# A minibinder against a Saliceae TF-B3 domain

The binder covers a positively charged surface of a TF-B3 domain-containing protein from Saliceae, where arginines and lysines on helices and loops surround a few uncharged side chains.

Target sequence: MEFELVNKKLTRTDIKSCLVYPTGNLRHFQMVQGQNPISLAARDPTGRVWEFKLCTRNRGRYWKPVIRGDWLKYVRKNGLKVNDSIILTKVEDAENGVSYNIRVEPNLELAIYSHFS

Starting binder, 73 residues: QYTAEDAEADTVRYLLGELVDDYNAENGVNLGFDAGLAQLEIAAARRQNLTEDEIDFIQWGAEFLKKAEARRQ

Here is the predicted structure of the unmutated complex.
Amino acid sequence: MEFELVNKKLTRTDIKSCLVYPTGNLRHFQMVQGQNPISLAARDPTGRVWEFKLCTRNRGRYWKPVIRGDWLKYVRKNGLKVNDSIILTKVEDAENGVSYNIRVEPNLELAIYSHFS
Amino acid sequence: QYTAEDAEADTVRYLLGELVDDYNAENGVNLGFDAGLAQLEIAAARRQNLTEDEIDFIQWGAEFLKKAEARRQ
Repeated sequence: MEFELVNKKLTRTDIKSCLVYPTGNLRHFQMVQGQNPISLAARDPTGRVWEFKLCTRNRGRYWKPVIRGDWLKYVRKNGLKVNDSIILTKVEDAENGVSYNIRVEPNLELAIYSHFS
Repeated sequence: QYTAEDAEADTVRYLLGELVDDYNAENGVNLGFDAGLAQLEIAAARRQNLTEDEIDFIQWGAEFLKKAEARRQ
């Protein structure tokens, strides 16, 4: 079964620092406050594996999950900009275990513009 | 009303706060955010115990928060 962990347009923070992870999707991991990091070996469409790390810090009662590790390397390799979209997924299979996939979604507005310019 | 720009500024402040926490632990101090960020900016300018990505984020993030505060006024 495949679960969508992240499907978002990238912000300036995502490009400059780390990928902000949607807190509601922590349900796909057995996270305990202060347990860090969880390694995510994510495969892209070319077959390359990126070692992401899902991190949280205990800053009192509020915590904000983020993805670090190879994230900024992935941004640079793919030339990601603000408003580009990415999708990160988790696949759970009783026979094959857990795997992760990451891809860039085409920006349809930008693709249309480039076609006509 | 709470905007997407407000949410991003809160996120930037949170992430810089993590670096302030690291600074405090390394130096045995307990600076608040504003004083801690000032020390991070000095450390970034001097390239002291920070990665290139951290330096870039500190410098960009400090300016981002300054601009975000100006927009709220």

The binder's helix 1 runs from target Arg12 and Thr13 to the loop residues Arg57, Lys64 and Arg68. Its helix 3 lies against target Arg12, Lys16, Ser17, Leu72 and Arg76. Every structure and binding outcome here is computed, not measured. Each round makes substitutions in the template, the best design so far.

## Round 1: T11L and R47N

With T11L and R47N, the binder is predicted to bind more weakly than the template. In helix 1, Thr11 packs against target Lys64, whereas leucine rests on target Thr13 instead. Binder loop position 47 has no lasting contact in either form. The change of partner may be costly, but the two substitutions cannot be separated.

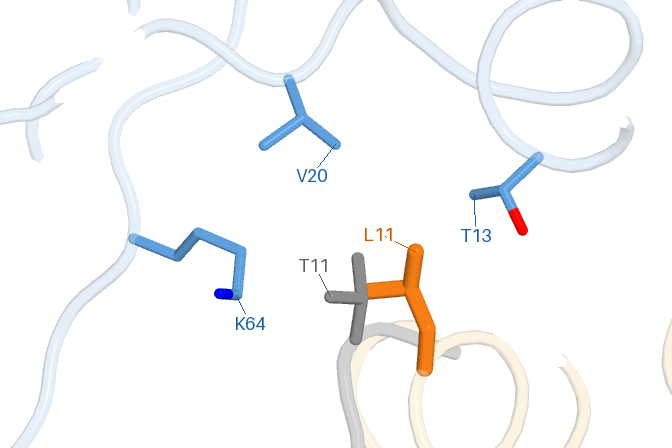
T11L beside target Thr13, Val20 and Lys64, with the old side chain gray, the new one orange and target residues blue. Only one of the repeated predictions is pictured each time, with dashes for its possible hydrogen bonds; the description keeps to bonds found in a majority of the models.

## Round 2: E18T and D22Y

Introducing E18T and D22Y lowers predicted binding. In helix 1, Glu18 forms a salt bridge with target Arg68 and both packs and makes a backbone hydrogen bond with target Arg57, which Asp22 also pairs with. The variant has no reliable pose, so its contacts are unknown. Removing both acids from this basic patch plausibly hurts.

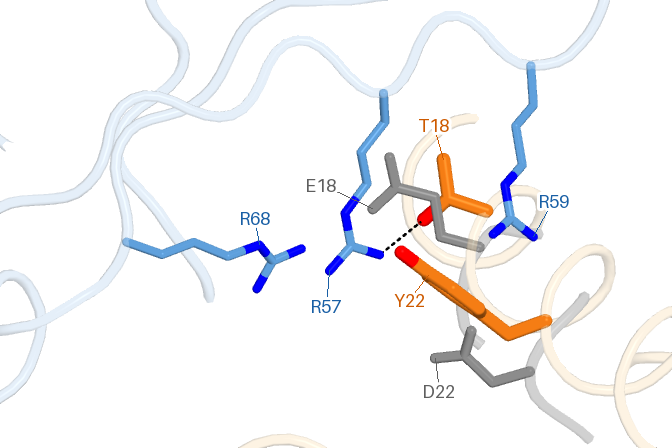
E18T and D22Y with target Arg57, Arg59 and Arg68.

## Round 3: E8Q

If E8Q is introduced, predicted binding weakens sharply. Binder Glu8, in helix 1, hydrogen-bonds to the backbone of target Arg12 and Thr13 and to the Thr13 side chain, and forms a salt bridge with Arg12. Glutamine is similar in size but neutral, and the variant cannot be placed with confidence. This lone substitution suggests that the site needs the carboxylate itself.

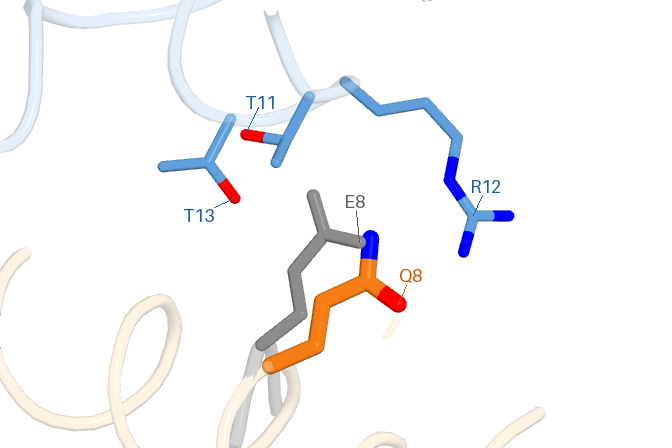
E8Q laid onto the template's pose, with target Thr11, Arg12 and Thr13.

## Round 4: G17R and D53E

With G17R and D53E, the binder's modelled hold loosens, and its pose becomes uncertain. Binder Gly17 only grazes target Arg59, so an arginine there may bring like charges together. In helix 3, Asp53 packs on target Leu72 and pairs with Arg76, a fit that the longer glutamate could disturb. Either substitution may be responsible.

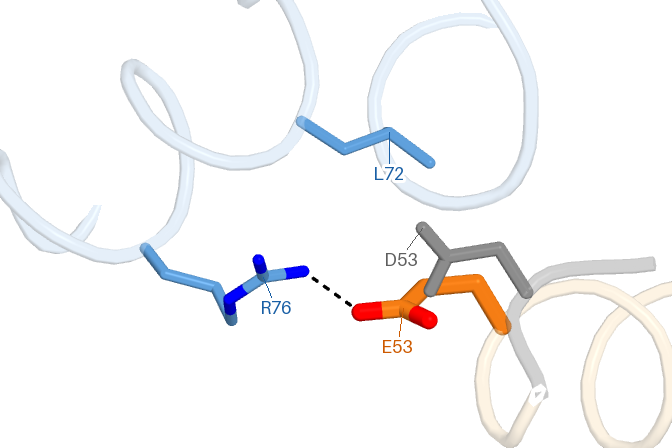
D53E with target Leu72 and Arg76.

## Round 5: L15Y, E18R and F64A

For L15Y, E18R and F64A, predicted binding is much lower, with no dependable pose. In the template, Leu15 of helix 1 packs against target Cys18, and Phe64 of helix 3 against target Arg12. The substitutions enlarge the former, truncate the latter and reverse the charge facing target Arg57 and Arg68. Each could contribute.

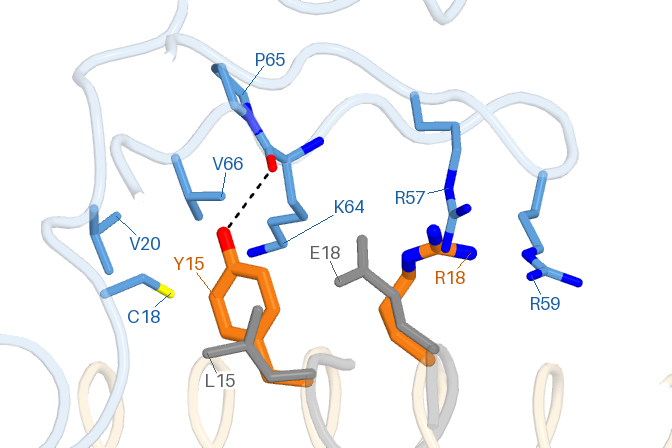
L15Y and E18R among target Cys18, Val20, Arg57, Arg59, Lys64, Pro65 and Val66.

## Round 6: D21Y, D22Q and F64Q

Carrying D21Y, D22Q and F64Q, the binder is expected to bind about as strongly as the template, which stays in place. Tyr21 packs on target Arg59, replacing the Asp21 salt bridge, while Gln22 and Gln64 let go of target Arg57 and Arg12, respectively. Binder Glu18 gains a salt bridge with Arg59 but loses its packing and backbone bond with Arg57, and binder Tyr14 stops packing on Arg59. These positions appear tolerant, perhaps because flexible arginines can change partners.

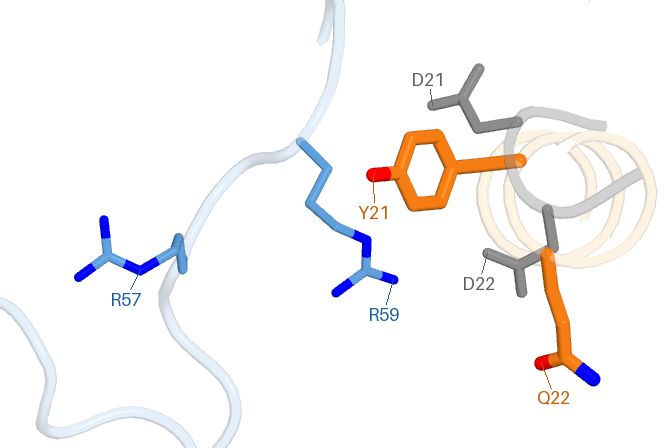
D21Y and D22Q with target Arg57 and Arg59.

## Round 7: E18D

Introducing E18D leaves predicted binding about level, and the template keeps its glutamate. Aspartate retains the packing and backbone bond with target Arg57 and the salt bridge with target Arg68. The site seems to accommodate a shorter acid.

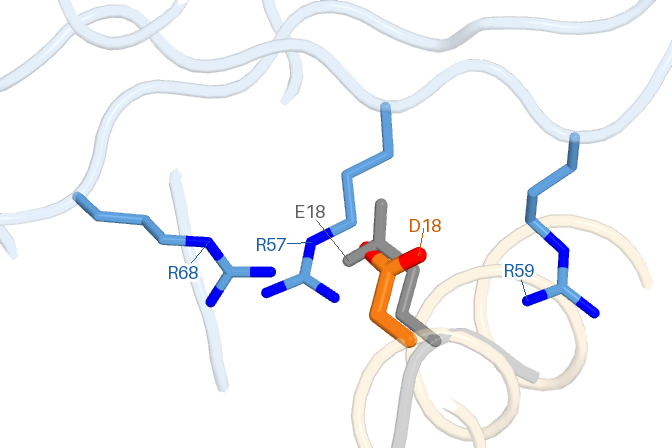
E18D with target Arg57, Arg59 and Arg68.

## Round 8: L15Y and E18D

If L15Y and E18D are introduced together, computed binding falls steeply and the pose is unresolved. Since E18D alone is neutral, the result points to L15Y. The space where binder Leu15 meets target Cys18 probably suits an aliphatic side chain better than a larger ring with a hydroxyl.

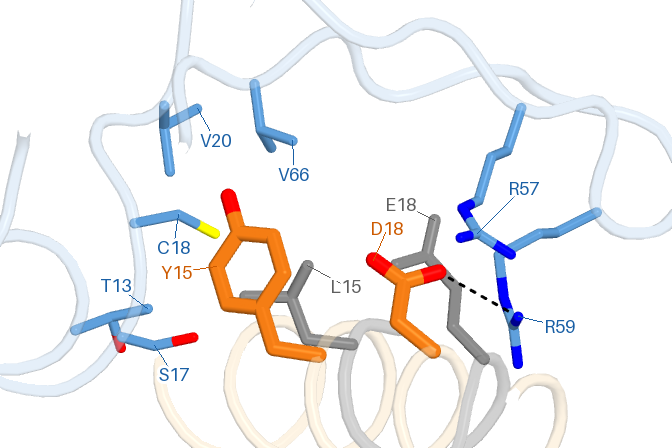
L15Y and E18D with target Thr13, Ser17, Cys18, Val20, Arg57, Arg59 and Val66.

## Round 9: V12S, F57Y and W60L

With V12S, F57Y and W60L, the predicted hold loosens greatly, and no trustworthy pose emerges. Binder Val12 only brushes target Thr13. In helix 3, Phe57 packs on target Ser17, and Trp60 on target Arg12 and Lys16. A broad indole suits such long cationic side chains, so its loss is a plausible cause, though not an isolated one.

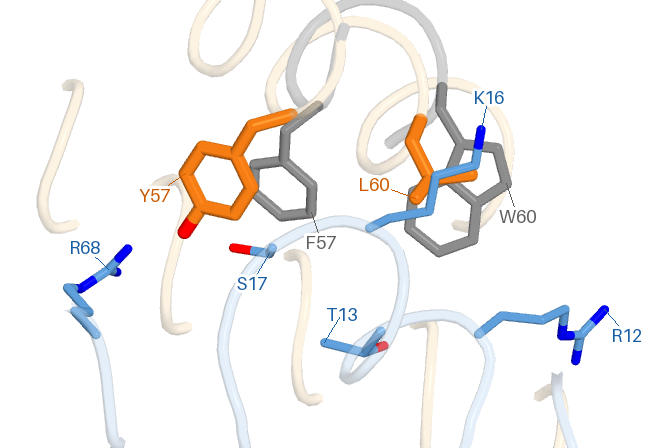
F57Y and W60L laid onto the template's pose, with target Arg12, Thr13, Lys16, Ser17 and Arg68.

## Round 10: A7E and D21E

For A7E and D21E, predicted binding is higher, and the variant becomes the template. Binder Asp21 pairs only with target Arg59, whereas the longer Glu21 reaches Arg57 as well. Position 7, in helix 1, has no steady partner before or after. The extra reach and the added negative charge may both help.

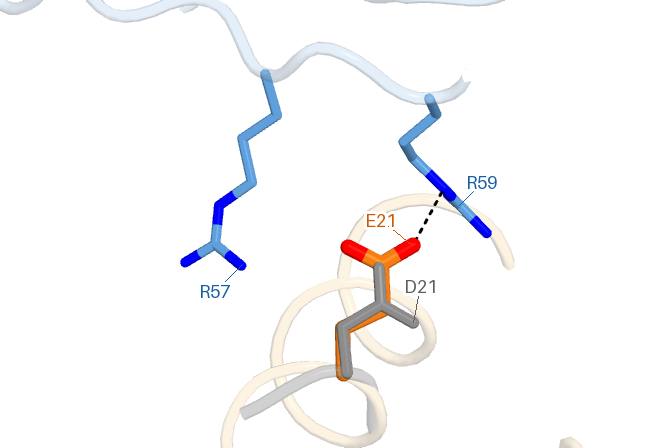
D21E with target Arg57 and Arg59.

## Round 11: L15Y and D53F

Given L15Y and D53F, the binder is predicted to bind far more weakly than the template, without a credible pose. Tyrosine again replaces the leucine facing target Cys18, and phenylalanine cannot make the salt bridge from binder Asp53 to target Arg76. L15Y is already suspect, so little can be inferred about position 53.

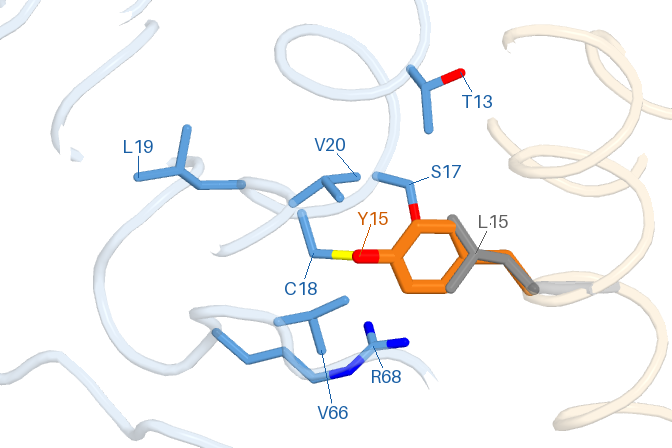
L15Y laid onto the template's pose, with target Thr13, Ser17, Cys18, Leu19, Val20, Val66 and Arg68.

## Round 12: A9V, T11I and E54Q

Introducing A9V, T11I and E54Q raises predicted binding, and all three enter the template. Binder positions 9 and 54 have no regular target contact in either form. Ile11 trades threonine's packing on target Lys64 for target Thr13 and Val20. Leucine in round 1 packs only on Thr13, so isoleucine's branching may fit better, although neither is tested alone.

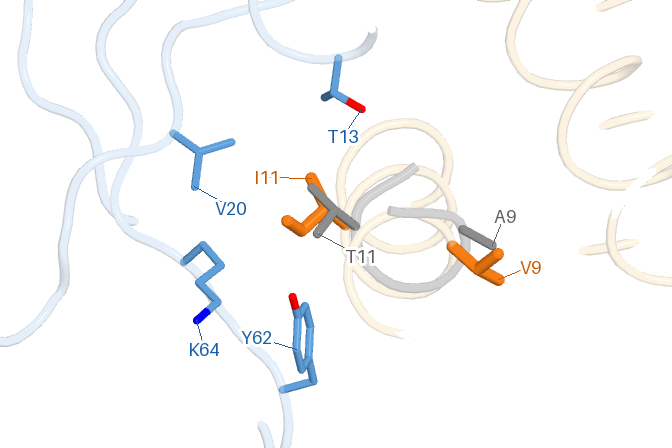
T11I and A9V with target Thr13, Val20, Tyr62 and Lys64.

## Round 13: Y2F, E5D and E7K

If Y2F, E5D and E7K are introduced, modelled binding weakens greatly. Binder Phe2, in a loop, gains just a glancing contact with target Arg12, while the shorter Asp5 loses the Glu5 salt bridge to that arginine. Glu7 pairs with target Lys64 in this template, and Lys7 does not. Also lost are the bond from binder Tyr14 to the Lys64 backbone and the salt bridge from binder Asp56 to target Lys16. Poorer charge matching is a likely explanation.

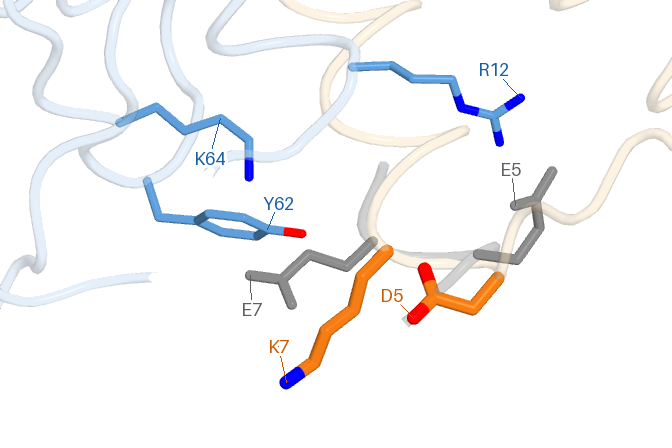
E5D and E7K with target Arg12, Tyr62 and Lys64.

## Round 14: E18Q

With E18Q, the computed hold tightens, and this variant becomes the template. Binder Gln18 keeps the packing and backbone bond with target Arg57. It gives up the salt bridges that Glu18 makes here with Arg57 and Arg68, and hydrogen-bonds to Arg68 instead. The contacts do not explain the gain, though binder Glu21 and Asp22 may already supply enough charge nearby.

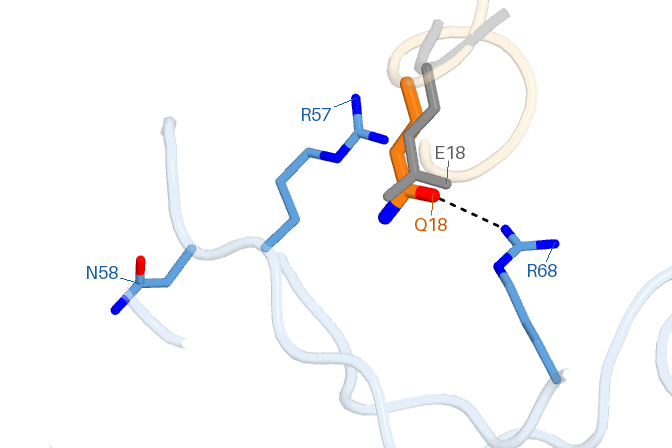
E18Q with target Arg57, Asn58 and Arg68.

## Round 15: E8L and D22Q

For E8L and D22Q, predicted binding is far lower, and the binder finds no settled pose. Leucine cannot reproduce the polar bonds from binder Glu8 to target Arg12 and Thr13. D22Q removes a salt bridge to target Arg57 but is tolerated in round 6, making E8L the likelier cause.

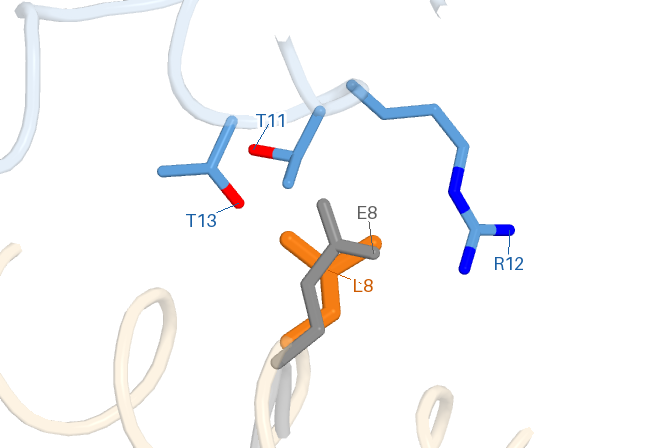
E8L laid onto the template's pose, with target Thr11, Arg12 and Thr13.

## Round 16: E8V, F57Y and F64L

With E8V, F57Y and F64L, the binder is expected to bind much more weakly than the template, and its placement is unclear. Binder Phe57, which packs on target Lys16 and Ser17, gains a hydroxyl, and binder Phe64 loses the ring that meets target Arg12. Judging from round 3, losing the Glu8 carboxylate could be enough by itself.

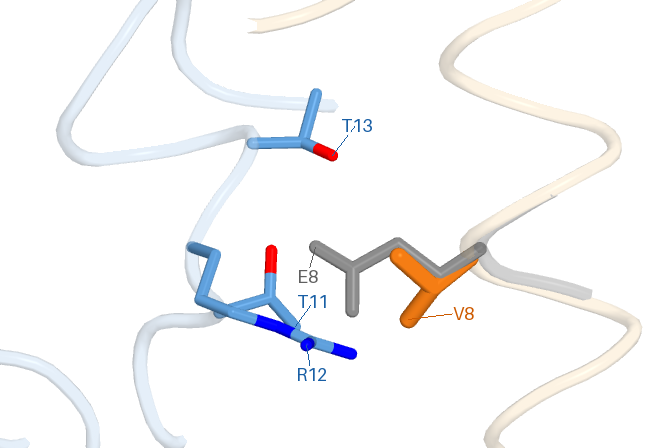
E8V laid onto the template's pose, with target Thr11, Arg12 and Thr13.

## Round 17: E7D, D56Y and F57K

Introducing E7D, D56Y and F57K lowers predicted binding sharply and leaves the pose in doubt. Binder Glu7 now only skims target Tyr62 and Lys64. The helix 3 changes look more disruptive, since they remove the acid paired with target Lys16 and put a positive charge where Phe57 packs against it.

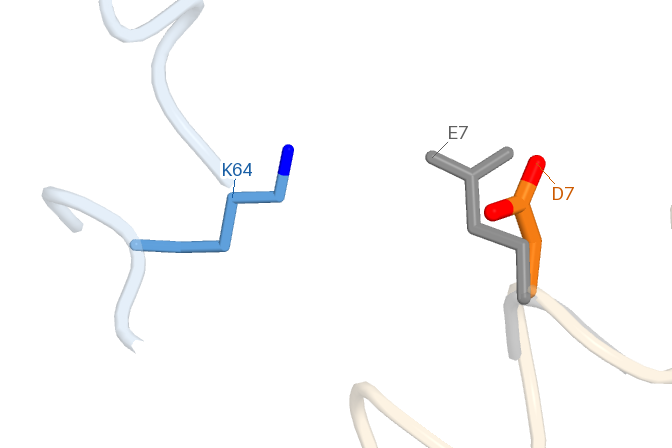
E7D laid onto the template's pose, with target Lys64.

## The final design

The best design overall comes from round 14 and carries A7E, A9V, T11I, E18Q, D21E and E54Q. It is predicted to bind far better than the starting binder, with a confidently modelled interface.

Final sequence: QYTAEDEEVDIVRYLLGQLVEDYNAENGVNLGFDAGLAQLEIAAARRQNLTEDQIDFIQWGAEFLKKAEARRQ

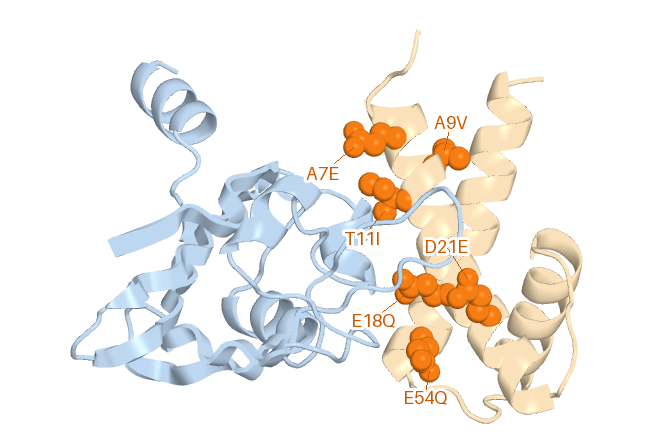
The final complex, with the target pale blue, the binder pale orange and the side chains that differ from the start as orange spheres.

## What this target wants

The predictions most clearly favor glutamate at binder position 8, against target Arg12 and Thr13, and leucine over tyrosine at 15, against target Cys18. They also favor glutamine at 18, hydrogen-bonding to target Arg57 and Arg68. Binder Tyr14, never varied, bonds to the backbone of target Arg57 and Lys64.

Evidence from combined substitutions supports isoleucine at 11, which finally packs on target Thr13, Val20 and Tyr62. It also supports acids at 5, 21, 53 and 56, facing target Arg12, Arg57, Arg76 and Lys16, respectively, and keeping binder Phe57 and Trp60 against the target's Arg12 to Ser17 stretch. Binder Asp22 and Phe64 appear more negotiable.

The predictions argue against neutralizing Glu8, placing tyrosine at 15, or adding lysine or arginine facing this basic surface, although such positive charges appear only alongside other changes.